The target is a methyltransferase domain-containing protein from Mycoplasmopsis cynos.

Target sequence: MPEIKDLLLEKRRYGLKETITLNEIKLLKNHAPVQKIIGYIEMQDVIIDVSKNVLIPRYETEELIIKILSDHTKSKNLKVLDLCAGSGFIGLALKKHRPNWDVFLVDISPEAIEECNINAKKII

Starting minibinder sequence: GLSPAEAREARLLRSLRRQLQRAFREMFGPDENGEPAEQQYIFSGPLSPAALAVFREIRREVQEEIARQ

Folding the sequences together gives this model.
Amino acid sequence: MPEIKDLLLEKRRYGLKETITLNEIKLLKNHAPVQKIIGYIEMQDVIIDVSKNVLIPRYETEELIIKILSDHTKSKNLKVLDLCAGSGFIGLALKKHRPNWDVFLVDISPEAIEECNINAKKII
Amino acid sequence: GLSPAEAREARLLRSLRRQLQRAFREMFGPDENGEPAEQQYIFSGPLSPAALAVFREIRREVQEEIARQ
């Protein structure tokens, strides 16, 4: 269960003002993850907006990115389709590490497509 | 007719069809050098049976479309 101290520590990590609003307290009481309260997370040298209704990337997701990069070290033109892109984290991290790859982010959720577009503008 | 939930799902599936059509047309063509490109599929989250069916249907349709060219 996230607590006020967990939120303040995360704000310090990102250099944010270490104060808490009434709305943030309400979100903590409703068990919102700290990452959803802040609205973004940093993994694999990218910052990913997670403020919309999308899943927060997990450590297992990072391992998948590393494995794909390792499995395709010689591929110059890999075409990657992510059917449940969510925040776009996997595909965008791959694209950042391999600019010549073609990455296609697809999601049935309109909110996820908005998140993908936001994150793509920031990362690519 | 359809319930509000069923109508929303139908709209979302039509959007998914259009997204997949665009993606597969780009994916199944040759790369910048005219070479066939290696492909990677990622399923970052669960797919409903309906969404999976759309994925398979559109992939097949675009593959056949390209083969006729």

All structures and binding effects described here are computed, and none come from measurements.

Is the binder variant Y41P/S44R predicted to lose affinity relative to the starting design, the first incumbent? Yes, predicted affinity is lost. In the binder's strand, P41 trades tyrosine's contact with target L81 for one with L78, though its backbone hydrogen-bonds to L81. In the following loop, R44 lies against target L83, giving up serine's hydrogen bond to D82 and contact with C84. Either mutation could be responsible.

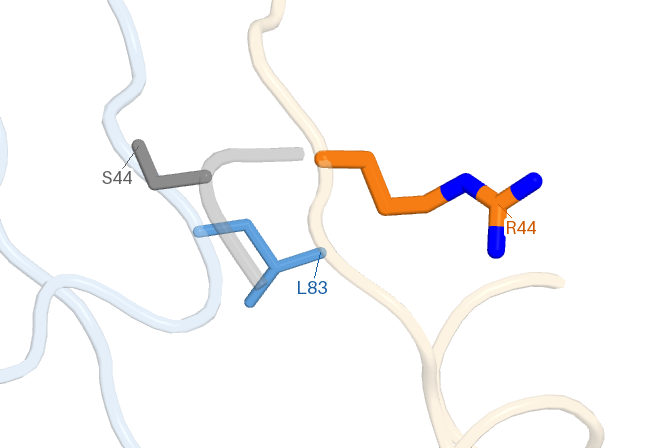
S44R beside target L83, with the old binder laid onto the new pose, the old side chain gray, the new one orange and the target blue. These views use one predicted model apiece and draw its polar contacts as dashes; some don't hold up in repeat predictions, and the text doesn't count them.

How does predicted affinity change with A5R/Y41I? It rises, and this variant becomes the incumbent. Position 5, in the first helix, makes no lasting target contact as either residue. I41 meets target L81 just as tyrosine did, and a few neighboring contacts disappear, so the contacts do not explain the gain. Isoleucine's preference for strands may help, but its effect is not isolated.

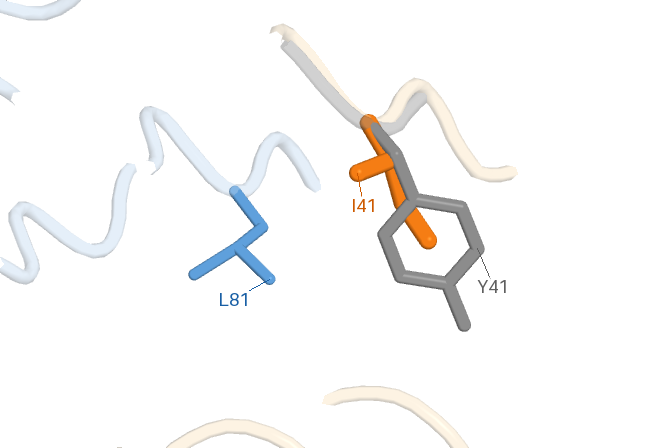
Y41I beside target L81.

After A23D/I42A, does predicted binding go down? Yes, it goes down. A42 keeps the strand's backbone hydrogen bonds to target L81 and L83 but cannot reach I68, V80 and I90 as isoleucine did. In the first helix, D23 puts a charge against target F104, where alanine sat. Both mutations plausibly weaken hydrophobic packing.

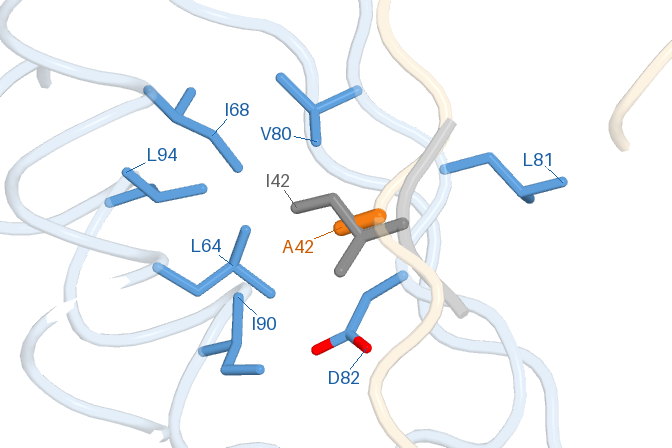
I42A among target residues including I68, V80 and I90.

Would L12I/S15M/Q19I be expected to tighten or loosen the grip on the target? Loosen it, and greatly. All three lie in the first helix. L12 rested on target I108 and P110, whereas I12 only grazes I108, as does M15 in place of a serine with no stable contact. I19 still meets target V106 but cannot make glutamine's hydrogen bond to the D107 backbone. Binder L20, A23 and M27 also shed contacts, suggesting a less well seated helix.

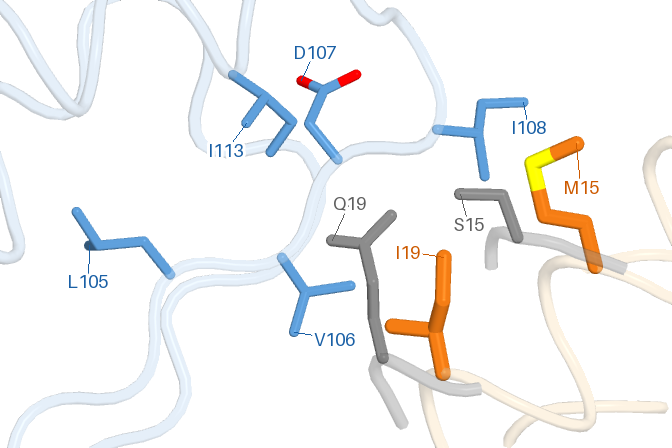
Q19I and S15M near target V106, D107 and I108.

Is A23L/Q40I a predicted gain, loss or neutral change for binding? A large loss. In the strand, I40 gives up glutamine's hydrogen bond to target H72, keeps L78 and adds contacts with I68 and V80. L23 still meets target F104, but binder Q19 loses V106 and D107, and L12 loses P110. The larger residue at 23 may displace the helix, though the pair cannot be separated.

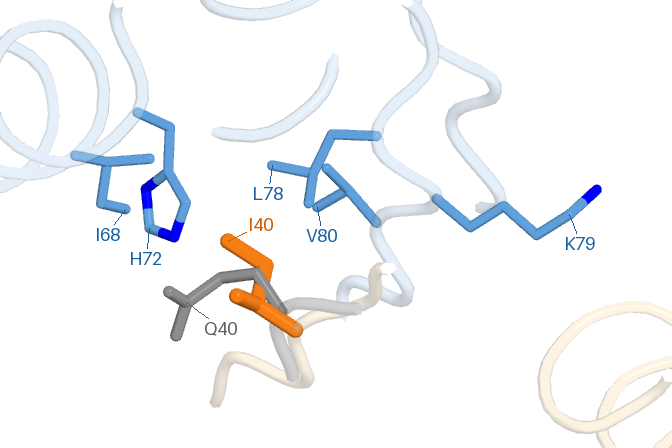
Q40I among target I68, H72, L78, K79 and V80.

Does the E26V/M27P variant lose predicted affinity? Yes, a great deal. Near the end of the first helix, V26 retains glutamate's contact with target F104. M27, however, spanned target K79, L81 and F104, and P27 merely brushes K79. Proline removes a long hydrophobic side chain and tends to disrupt helices, making it the likelier cause.

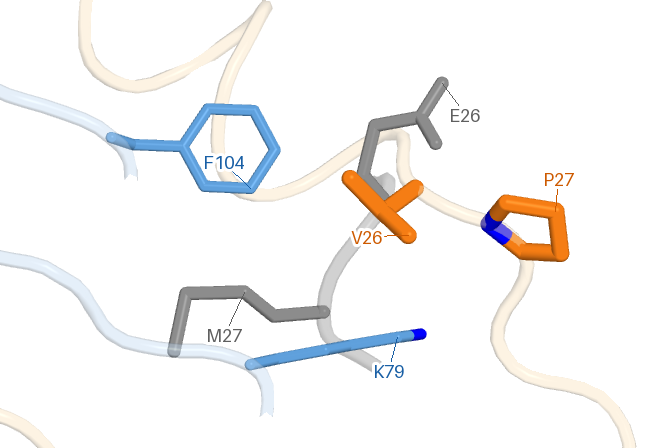
M27P and E26V near target K79 and F104, with the old binder laid onto the new pose.

What happens to predicted affinity with E38V/I42W/G45I? It falls sharply. The variant cannot be placed on the target with confidence, so its contacts are unknown. In the incumbent, loop residue E38 hydrogen-bonds to target H72 and S75, I42 nestles against I68, V80 and I90, and loop residue G45 skims L83 and C84. Lost hydrogen bonds and added bulk are both possible causes.

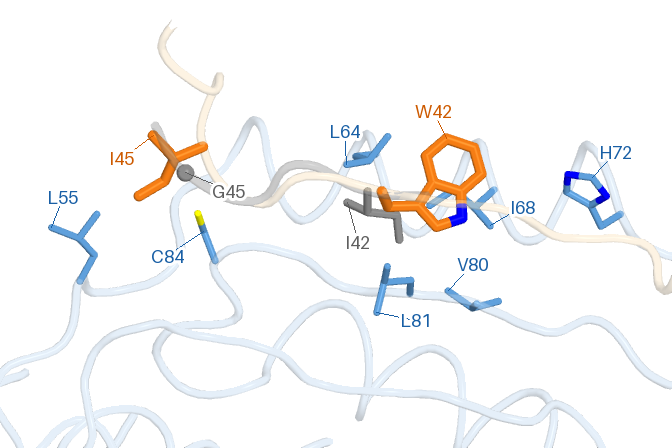
I42W and G45I with target residues including I68, V80 and C84.

Does modelled binding weaken after L20F/E26L? Yes, it weakens. In the first helix, F20 keeps leucine's contact with target V106 and adds L83, while L26 meets F104 as glutamate did. Binder L47 loses target L83 and I41 gains it. The ring may crowd its neighbors, but the contacts offer no clear explanation.

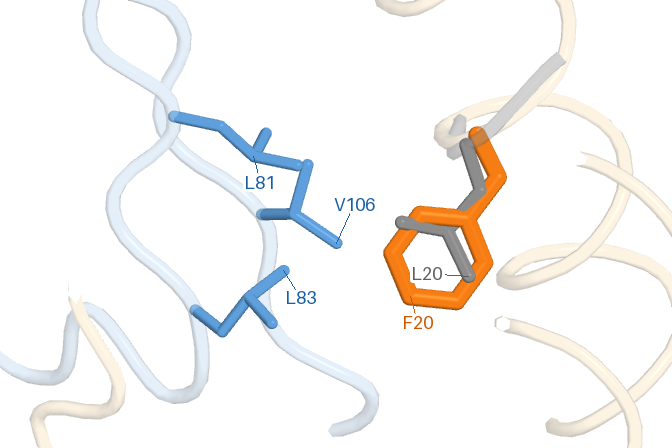
L20F near target L81, L83 and V106.

Should G29R/Q40V/S44N tighten or loosen the predicted grip? Tighten it, and this variant becomes the incumbent. N44 retains serine's hydrogen bonds to target D82 and the L83 backbone, adds one to the C84 backbone, and nestles against C84 and I90. V40 replaces the hydrogen bond to target H72 with a packing contact, keeping L78 and the backbone pairing. Loop position 29 has no persistent target contact before or after. Asparagine's richer network is a plausible source of the gain, though no mutation is isolated.

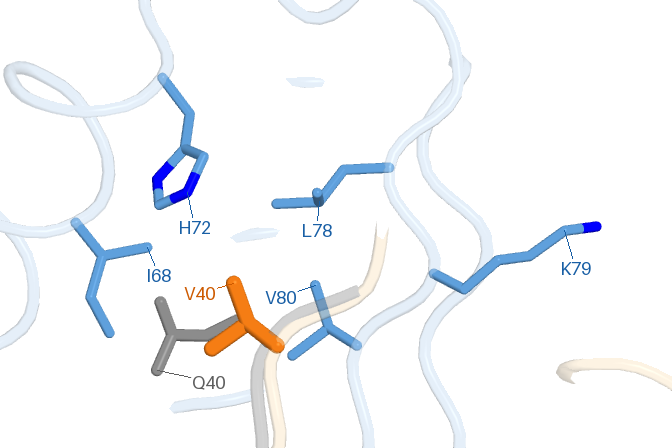
Q40V among target I68, H72, L78, K79 and V80.

Does L13Y/L16M/N44Q count as a gain, a loss or neutral for predicted binding? A large loss. In the first helix, Y13 leans on target I108, which leucine only grazed, and M16 preserves its predecessor's I108 contact. Of asparagine's interactions, Q44 keeps only the hydrogen bond to the target's C84 backbone, and binder L47 loses L83 and C84. An extra methylene may put the amide out of position.

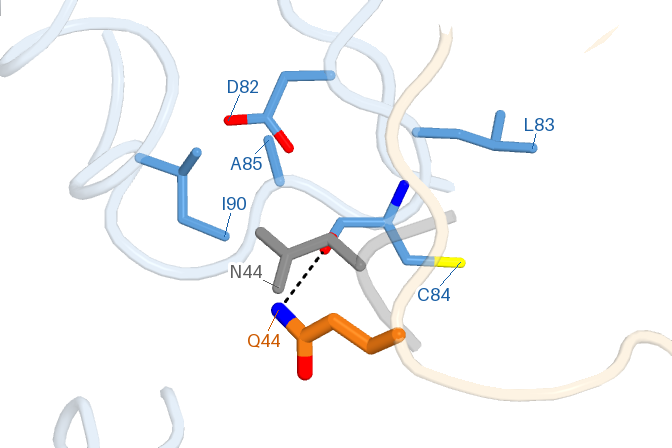
N44Q near target D82, L83, C84, A85 and I90.

Is the L13W/V40Y/N44W variant expected to lose affinity? Yes, heavily. W13 gains a fuller contact with target I108, but Y40 loses valine's contacts with H72 and L78 and its backbone bonds to K79 and L81, touching only K79. W44 abandons asparagine's hydrogen bonds and rests on target L83. Binder Q39 takes over E38's bonds to target S75 and K79, suggesting that the bulky rings push the strand out of register.

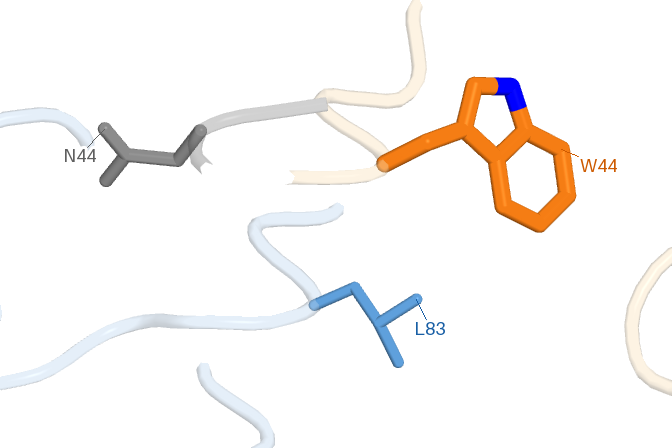
N44W beside target L83, with the old binder laid onto the new pose.

Which way does predicted affinity move with E38K/I42F? It falls. K38 keeps the backbone bond to target K79 but loses glutamate's hydrogen bond to S75 and contact with L78. F42 adds target D82, I90 and L94 to isoleucine's I68 and V80, yet binder N44 no longer bonds to D82. The ring may disturb its neighbor, or the charge reversal may outweigh the extra packing.

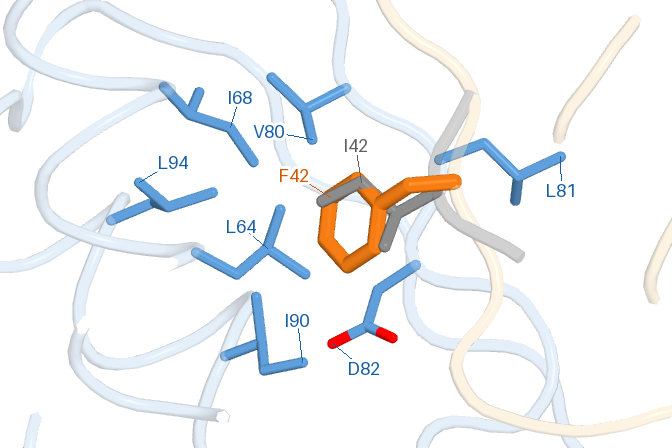
I42F among target residues including I68, V80, D82, I90 and L94.

With E38V/N44S/L47F, does predicted binding drop? Yes, steeply. V38 keeps target L78 and K79 but cannot hydrogen-bond to S75. S44 bonds to the target backbone at L83 and C84 but lacks asparagine's bond to D82 and its packing. Loop residue F47 covers target L83 and C84 as leucine did. Lost polar anchors at both ends of the strand probably contribute.

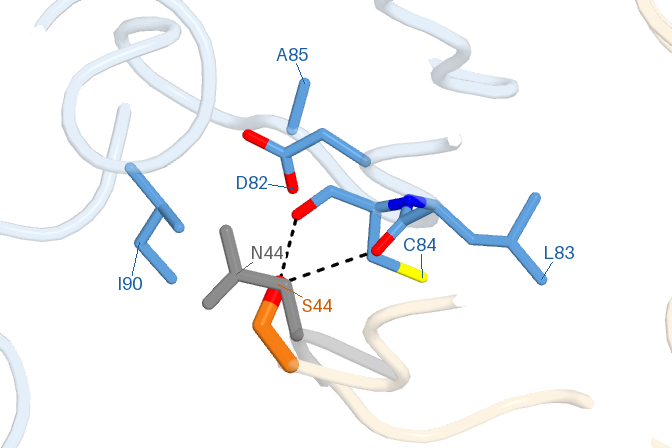
N44S near target D82, L83, C84, A85 and I90.

Would E38Q/F55I make the modelled grip tighter or looser? Looser. Q38 preserves the hydrogen bonds to target S75 and K79 but loses the charge and the L78 contact. In the second helix, I55 still touches target L83, as phenylalanine did. Binder N44 loses its bonds to target D82 and L83, so these modest mutations may alter how the strand and loop settle.

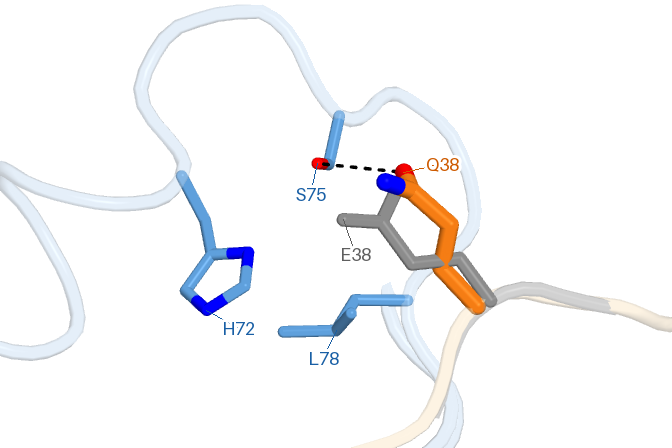
E38Q near target H72, S75 and L78.

Is L12M/I42Y a gain, a loss or neutral in predicted binding? A loss. M12 keeps leucine's contacts with target I108 and P110. Y42 retains isoleucine's contacts and backbone bonds and also reaches target L64. The contacts do not account for the result, although placing a hydroxyl among hydrophobic residues could be costly.

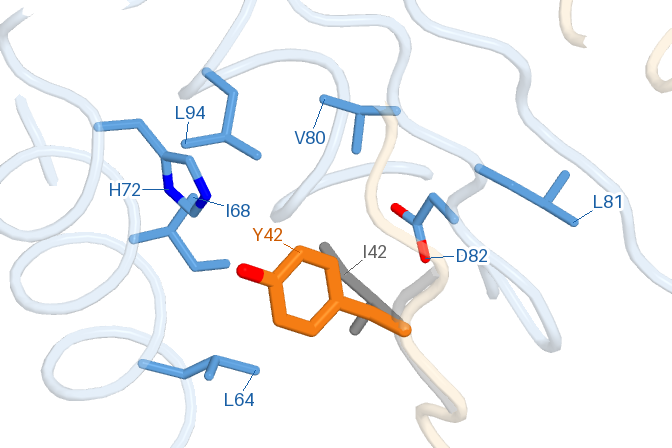
I42Y among target residues including L64, I68 and V80.

Does L12W/L20A/A37H give up predicted affinity? Yes, by a wide margin. W12 still meets target I108 and P110, and H37, in the loop before the strand, meets K79 as alanine did. A20 loses leucine's contact with target V106, which binder F55 now touches. A cavity under the helix is a reasonable inference, though both larger residues could also strain the fit.

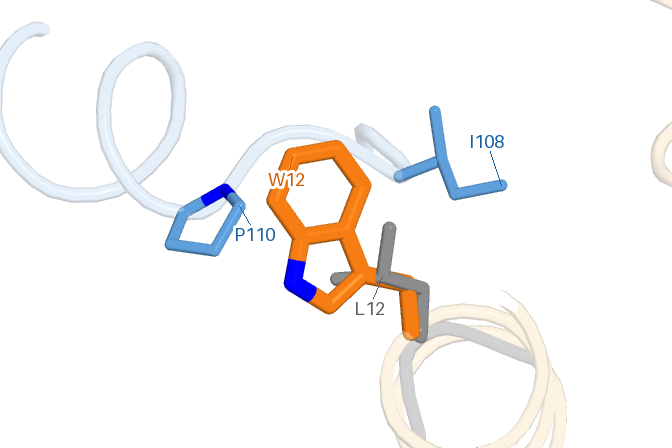
L12W beside target I108 and P110.

What is the predicted effect of L12F/L16V/Q19Y on affinity? It falls greatly. F12 leaves target P110 and lies against C84, D107 and I108, while V16 adds V106 to leucine's I108 contact. Y19 holds no stable contact, whereas glutamine touched target V106 and I113 and hydrogen-bonded to the D107 backbone. As with Q19I, losing that bond may help unseat the helix.

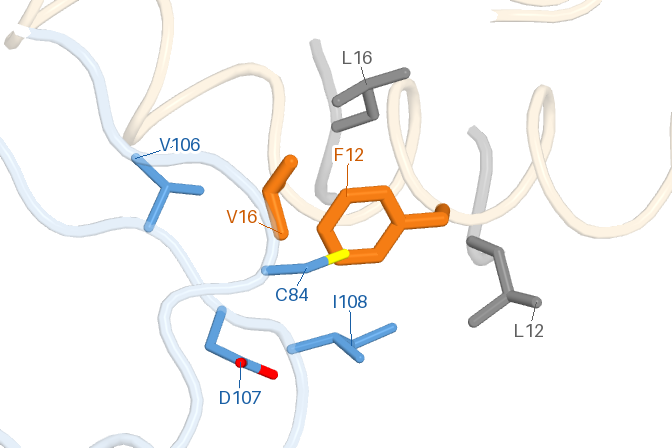
L12F and L16V near target C84, V106, D107 and I108, with the old binder laid onto the new pose.

After L13R/I42K/L47K, is binding expected to decline? Yes, severely. R13 loses leucine's light touch on target I108, and K47 loses L83 and C84. K42 keeps its backbone bonds but moves from target I68 and V80 to L64 and I90, bringing a charge into hydrophobic surroundings, which is probably unfavorable. Binder N44 also loses its hold on target D82 and C84.

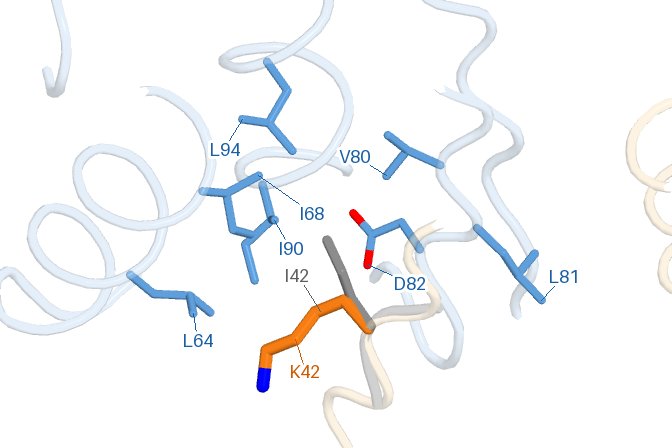
I42K among target residues including L64, I68, V80 and I90.

The best design overall carries A5R/G29R/Q40V/Y41I/S44N and is predicted to bind far better than the start, with a confidently modelled interface.

Final sequence: GLSPREAREARLLRSLRRQLQRAFREMFRPDENGEPAEQVIIFNGPLSPAALAVFREIRREVQEEIARQ

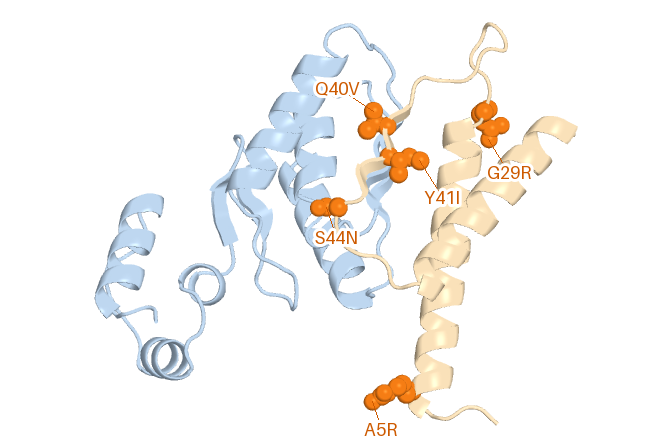
The final complex, with the target pale blue, the binder pale orange and side chains that differ from the start as orange spheres.

The predictions favor a binder strand whose backbone pairs with target K79, L81 and L83. Its preferred side chains are compact and branched: V40 against target H72 and L78, I41 against L81, and I42 against I68 and V80. Polar residues anchor the ends, with E38 bonding to target S75, and N44 to D82 and the backbone at L83 and C84. Binder F43, L47 and F55 cover target L83.

Along the first helix, the predictions favor leucines at 12, 16 and 20 against target P110, I108 and V106, glutamine at 19 for the D107 backbone, a small residue at 23 facing F104, and methionine at 27 across K79, L81 and F104. Because mutations always came in groups, these preferences remain inferences. The predictions argue against proline at 27 or 41, aromatic bulk at 40, 42 or 44, shrinking 20 or 42, charges at 23, 42 or 47, and replacing Q19, E38 or N44.